# Reading side-chain changes in a minibinder for a YtkA-like protein

The target is a YtkA-like domain-containing protein from Myxococcota, possibly a single domain of it. The site consists mainly of strands and loops, mixing acidic side chains with nonpolar ones.

Target sequence: MTRITAALFALALAAPLAACTEAEDTDFRDVSEFVDGMGVASDSGAFRVVLSSTDGDLGVGQNDLIVRVGMHDPTDPDAEGRGIPGADIDIDAWMPGAEVSMQSELAVEYLGDGAYAVDNVVLTDEGVWNFDMVITKGSMVETVTLAFDIDELDYR

Starting binder, 90 residues: NYYYYYSTRRGRRRRRRRRRRRRRRRRSGGGTRAERRRRAEERMRRGAALRAFLLSLNHLIVAMARAGVDPAILRALYRAFIRLFDALNP

This is the structural model for those sequences.
């Protein structure tokens, strides 16, 4: 008997269990550390995205971000690339395993050189948040998939 | 680079303005929901092929970089790709 038969049997047994769980419970991502000014590749690799927070970190409450979108530069993998103007940026944020999601309406403003102010990212609870960023420029639709552990910032 | 963008964004002078930033509605929002969906599906189908083409070109340039192609050639290809990208996504 082959592993193929065992895999199909396992999938059949898992289906009823999946029907008993909430959708959010299945999207548990590897948690990254947020570092102000960190560069990440878009999921396809076509864009290089630099993430910054005006507070220097992400925290519970209102977060105002700077998102820099560049074309990947194959001559220097650490370079930000040519900035992409005229993009639409959307961020969806939610806590896996909970019925908590961002309800705020984002405000997006182009700052030049591929940089965008993305204001009013409101995170209501401590814990792990999933982030789906969708960047659209004409026919190019690029995604950035992230997860961060968000703390209550006690800095007063 | 980061500091430049950061400084521009942190230009929160003493002049605090109470304002409400709103996402502007697109001009192309007219029509029934079914008509809007059909137009969006057509645009996504057209965009999907163009996206695939541009990604293939990007992947090719990356592969050439990994193969050790002369950096001057890679820079020329990068600039040409940018011009093509801009022409196809005005």

All structures and binding outcomes here are computational predictions, not measurements, and only experiments could confirm them. Every change is in the binder, and each candidate is compared with the baseline, the best design so far.

## 1. Positions 5, 21, 61 and 74

Tyr5 to Thr, Arg21 to Lys, Ile61 to Tyr and Leu74 to Ser are together strongly disfavored by the calculation. In the baseline, Tyr5 rests on target Asp113 and Ala115, Ile61 on target Pro74, and Leu74 on target Thr75. Disturbing this packing may be costly, but the candidate has no reliable pose to inspect.

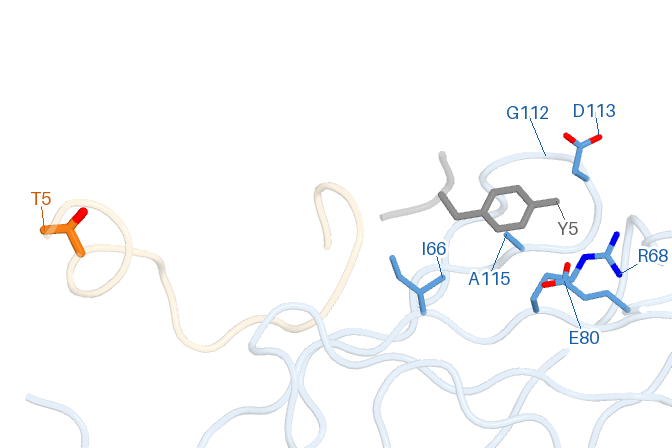
Tyr5 to Thr near Asp113 and Ala115, with the old side chain gray, the new one orange and target residues blue. The close-ups each come from a single predicted structure, whose polar contacts are dashed; the discussion ignores those that don't recur across predictions.

## 2. Positions 9, 10 and 71

Arg9 to Asn, Arg10 to Ile and Pro71 to Val are predicted to impair binding. In the first helix, Arg9 pairs with target Asp119 and lies against Thr54 and Ile66. Short, neutral Asn keeps none of this, a plausible cause as the binder shifts. The other two positions scarcely reach the target.

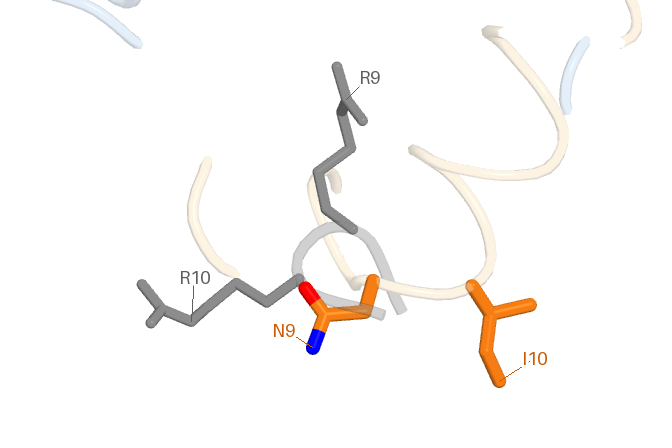
Arg9 to Asn and Arg10 to Ile, with no target residue near enough to draw.

## 3. Positions 58, 89 and 90

The calculation strongly disfavors Asn58 to Gln, Asn89 to Tyr and Pro90 to Gln. Near the binder's C-terminus, Asn89 hydrogen-bonds to the backbone and side chain of target Ser139, whereas Tyr only packs there. The pose moves, and these losses apparently outweigh a new bond from Gln58 to the target's His72 backbone.

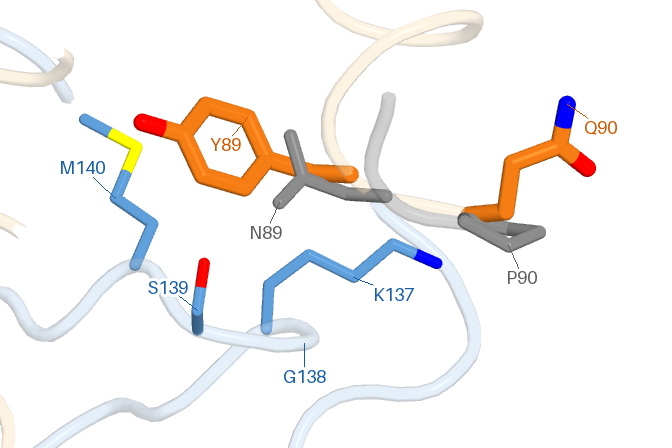
Asn89 to Tyr and Pro90 to Gln beside target Lys137, Ser139 and Met140.

## 4. Positions 23 and 58

Arg23 to Ala with Asn58 to His is predicted to improve binding, and both enter the baseline. In the second helix, Asn58 only grazes the target, while the His ring packs against target Ala46 and His72 and bonds to the latter's backbone. Loop position 23 makes no lasting contact either way, so His58 is the likelier contributor, though it is not tested alone.

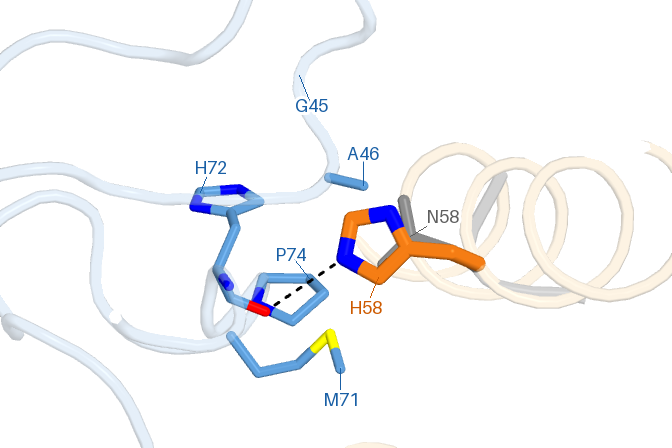
Asn58 to His near target Ala46, His72 and Pro74.

## 5. Positions 26 and 78

Arg26 to Thr with Tyr78 to Phe leaves predicted binding about the same, so neither is adopted. In the third helix, Phe78 retains Tyr's packing along target Met71 to Pro74 but lacks the hydroxyl that bonds to the Met71 and Arg82 backbones. Thr26 gains a bond to the target's Val108 backbone, which could mask a loss.

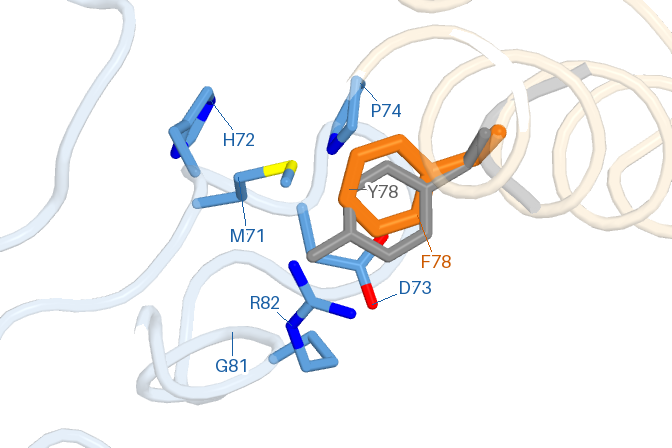
Tyr78 to Phe among target Met71, His72, Asp73, Pro74 and Arg82.

## 6. Positions 19 and 78

The calculation is essentially indifferent to Arg19 to Ile with Tyr78 to Phe, and the baseline stands. In a shifted pose, loop residue Ile19 reaches target Asp119 and Asn120. Phe78 again keeps the ring contacts, suggesting that the hydroxyl is dispensable.

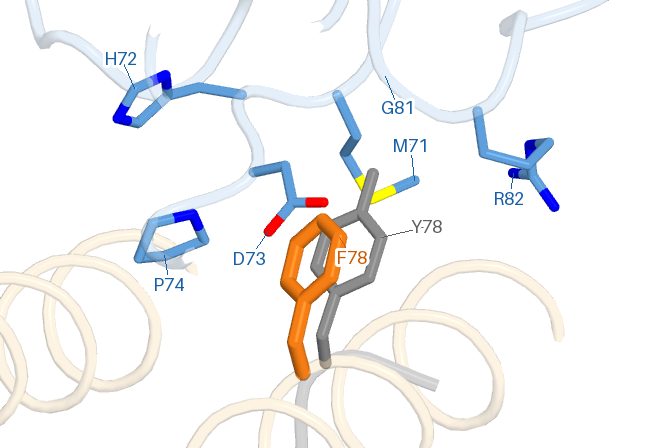
Tyr78 to Phe beside target Met71 through Pro74.

## 7. Positions 14, 71 and 74

Arg14 to Ala, Pro71 to Ala and Leu74 to Val make little predicted difference and are not kept. Ala14 gives up a salt bridge to target Asp55, which therefore looks expendable. Val74 still meets target Thr75, and position 71 remains marginal.

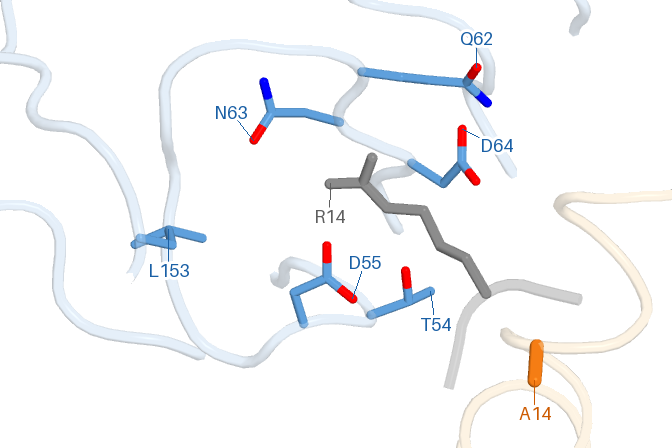
Arg14 to Ala near target Thr54, Asp55 and Asp64.

## 8. Positions 1, 9, 10 and 78

Asn1 to His, Arg9 to Phe, Arg10 to Asn and Tyr78 to Ile are predicted to impair binding severely. No dependable pose emerges. The changes remove the charges that pair Arg9 with target Asp119 and Arg10 with target Asp36, along with the ring at 78. Any of these could matter.

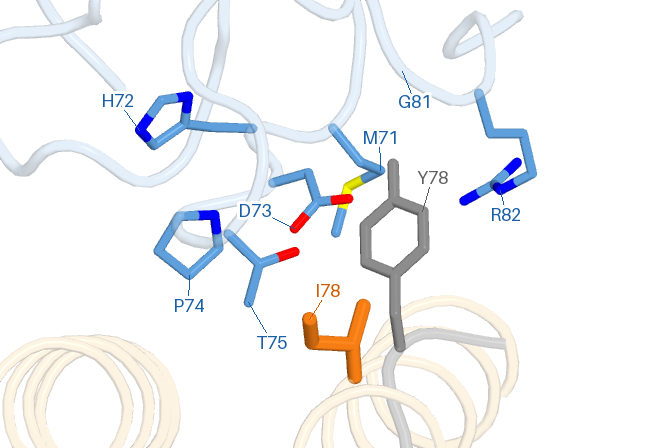
Tyr78 to Ile near target Met71, Pro74 and Arg82.

## 9. Positions 50 and 85

Leu50 to Ile with Phe85 to Met is disfavored by the calculation. Phe85, in the third helix, sits among target Phe47, Met71, Lys137 and Met140. Met loses Lys137 as the pose shifts, while Ile50 keeps Leu's contact with target Ser139. A broad ring may fill this mostly nonpolar patch better than a flexible chain.

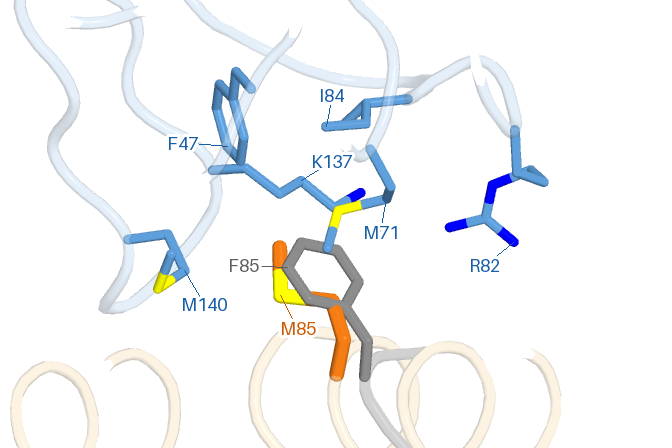
Phe85 to Met among target Phe47, Met71, Lys137 and Met140.

## 10. Positions 15 and 47

With Arg15 to Leu and Gly47 to His, predicted binding holds level and the baseline stays. His47 adds packing on target Ser139, which Gly hardly reaches, and position 15 stays unengaged. The shifted pose also gains salt bridges elsewhere, so the contacts do not explain the flat result.

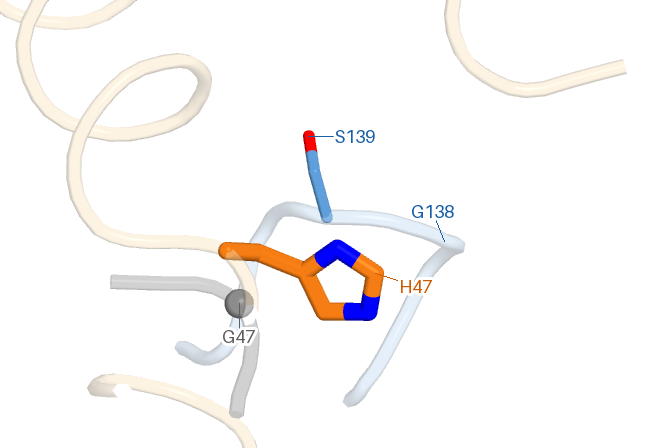
Gly47 to His beside target Gly138 and Ser139.

## 11. Positions 18, 27, 55 and 75

Arg18 to Tyr, Arg27 to Tyr, Leu55 to Lys and Arg75 to Phe are heavily disfavored by the calculation, with no trustworthy pose. In the baseline, Arg27 pairs with target Glu105, Arg75 leans on target Thr75, and Leu55 covers target Ser44 and Met140. Placing a charge against that methionine is one suspect, but nothing isolates it.

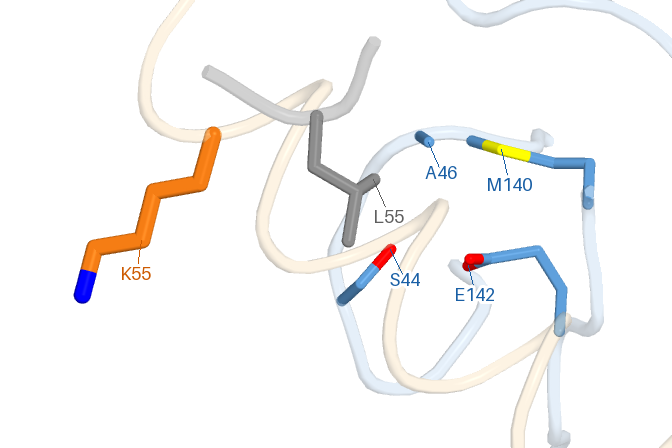
Leu55 to Lys near target Ser44, Ala46 and Met140.

## 12. Positions 40, 44 and 78

The calculation favors Ala40 to Met, Met44 to Arg and Tyr78 to Phe, and all three carry forward. Ala40 reaches only target Val134, while the longer Met also covers Val141 and Thr143. Arg44 preserves packing on target Val141 and adds a bond to its backbone. Phe78 packs as before and appeared in two neutral candidates, so the gain probably comes from the second helix's closer fit to these strands.

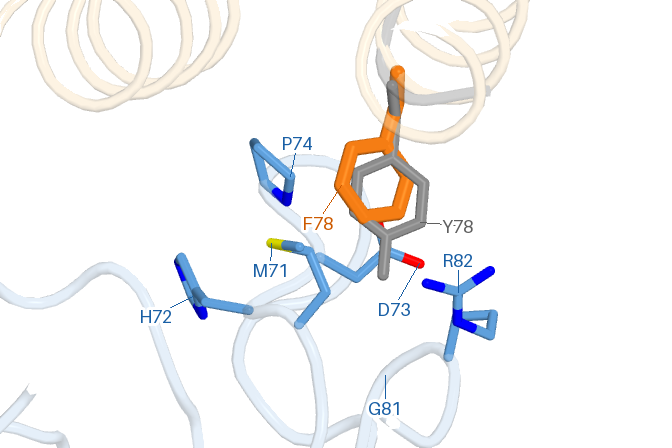
Tyr78 to Phe alongside target Met71, His72, Asp73 and Pro74.

## 13. Positions 3, 27, 43 and 47

Tyr3 to Gln, Arg27 to Asn, Arg43 to Leu and Gly47 to His are predicted to improve binding, giving a new baseline. Nonpolar Leu43 settles on target Val141, which Arg only brushes, and His47 meets target Ser139. Asn27 drops a salt bridge, by now with target Asp92, while Gln3 stays clear of the interface. Binder Arg36 also gains target Asp90. Better packing may help, though His47 brought no net gain in candidate 10.

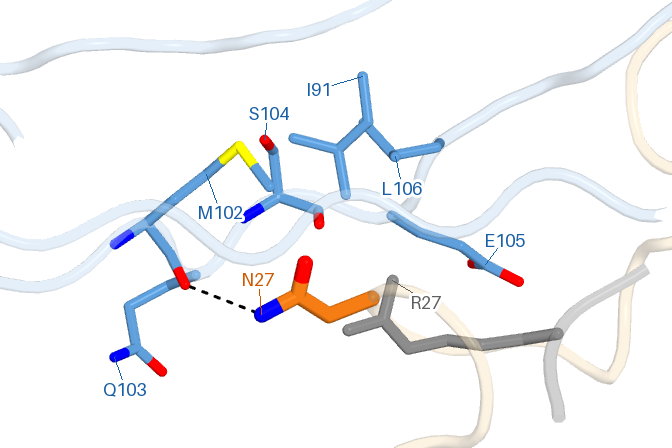
Arg27 to Asn near target Ile91, Glu105 and Leu106.

## 14. Positions 25 and 36

Predicted binding weakens with Arg25 to Ile and Arg36 to Tyr. In the second helix, Arg36 bridges target Asp90 and Asp92, whereas Tyr merely rests on Asp90 in an altered pose. Loop position 25 is peripheral in both forms, so the missing positive charge at 36 is the likelier cause.

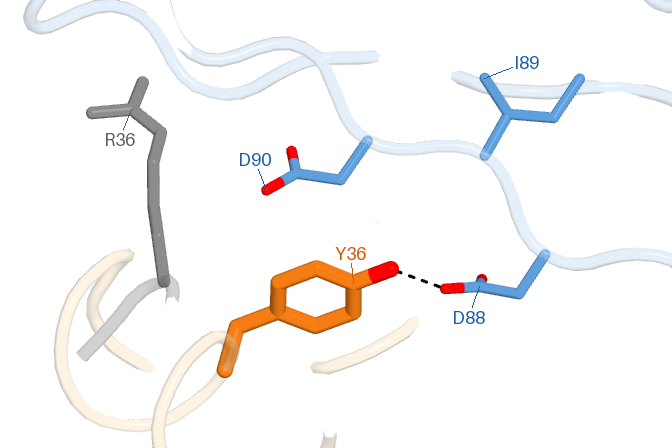
Arg36 to Tyr near target Asp88, Ile89 and Asp90.

## 15. Positions 6, 23, 27 and 51

Tyr6 to Glu, Ala23 to Thr, Asn27 to Glu and Arg51 to Phe are disfavored as a set by the calculation. Tyr6 bonds to target Asp36 and packs on Ser53, Thr54 and Ile66; Glu holds none of these, perhaps repelled by the aspartate. Phe51 packs on target Met140 and Glu142 but cannot reproduce Arg's salt bridge to Glu142 or its bond to the Val141 backbone. Positions 23 and 27 remain at the fringe.

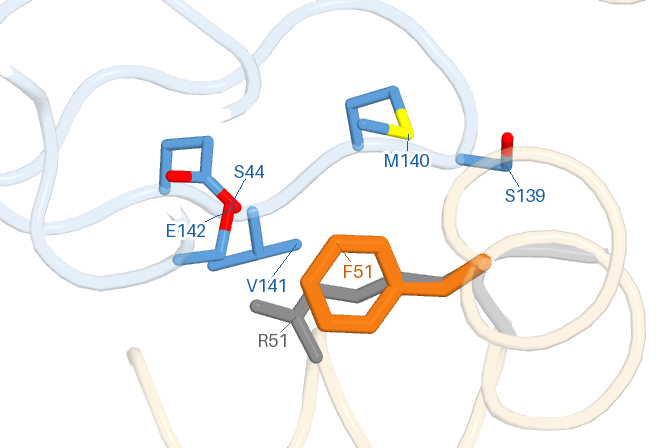
Arg51 to Phe beside target Met140, Val141 and Glu142.

## 16. Positions 12 and 37

Arg12 to Val with Arg37 to Asn is predicted to impair binding. Arg12 pairs with target Glu109, and Arg37 with target Asp27 and Asp132. Neither replacement holds a contact. Losing these attractions seems to outweigh any relief from removing the positive charge near target Arg29.

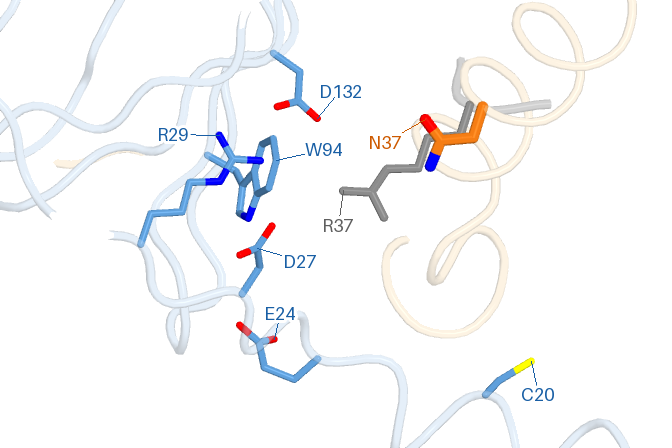
Arg37 to Asn near target Asp27, Arg29 and Asp132.

## What the predictions favor against this target

The best design combines the changes from candidates 4, 12 and 13. It has a confidently modelled interface and is predicted to bind far better than the starting binder.

Final sequence: NYQYYYSTRRGRRRRRRRRRRRARRRNSGGGTRAERRRRMEELRRRHAALRAFLLSLHHLIVAMARAGVDPAILRALFRAFIRLFDALNP

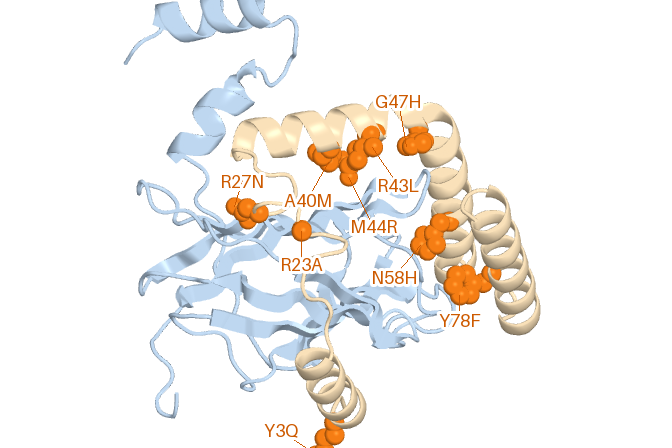
The final complex, with the target pale blue, the binder pale orange and side chains that differ from the start as orange spheres.

The predictions favor positive side chains facing the target's acids: binder Arg9 at Asp119, Arg12 at Glu109, Arg36 at Asp90 and Asp92, Arg37 at Asp27 and Asp132, and Arg51 at Glu142. Not every salt bridge appears necessary, since binder Arg14 and Arg27 can go without a net penalty.

They also favor nonpolar cover from binder Met40 and Leu43 over target Val141, and from Leu55 over target Met140. Aromatic rings suit binder position 6 near target Ile66, position 78 along the target's Met71 to Pro74 stretch, and position 85 by target Phe47. Binder Arg44, His58 and Asn89 supply hydrogen bonds to the target backbone at Val141, His72 and Ser139, respectively.

The predictions argue against neutralizing the central arginines, replacing those rings with nonaromatic side chains, putting charge at binder position 55, or trading Asn89's bonds for bulk. Because every candidate combines changes, each of these preferences remains an inference.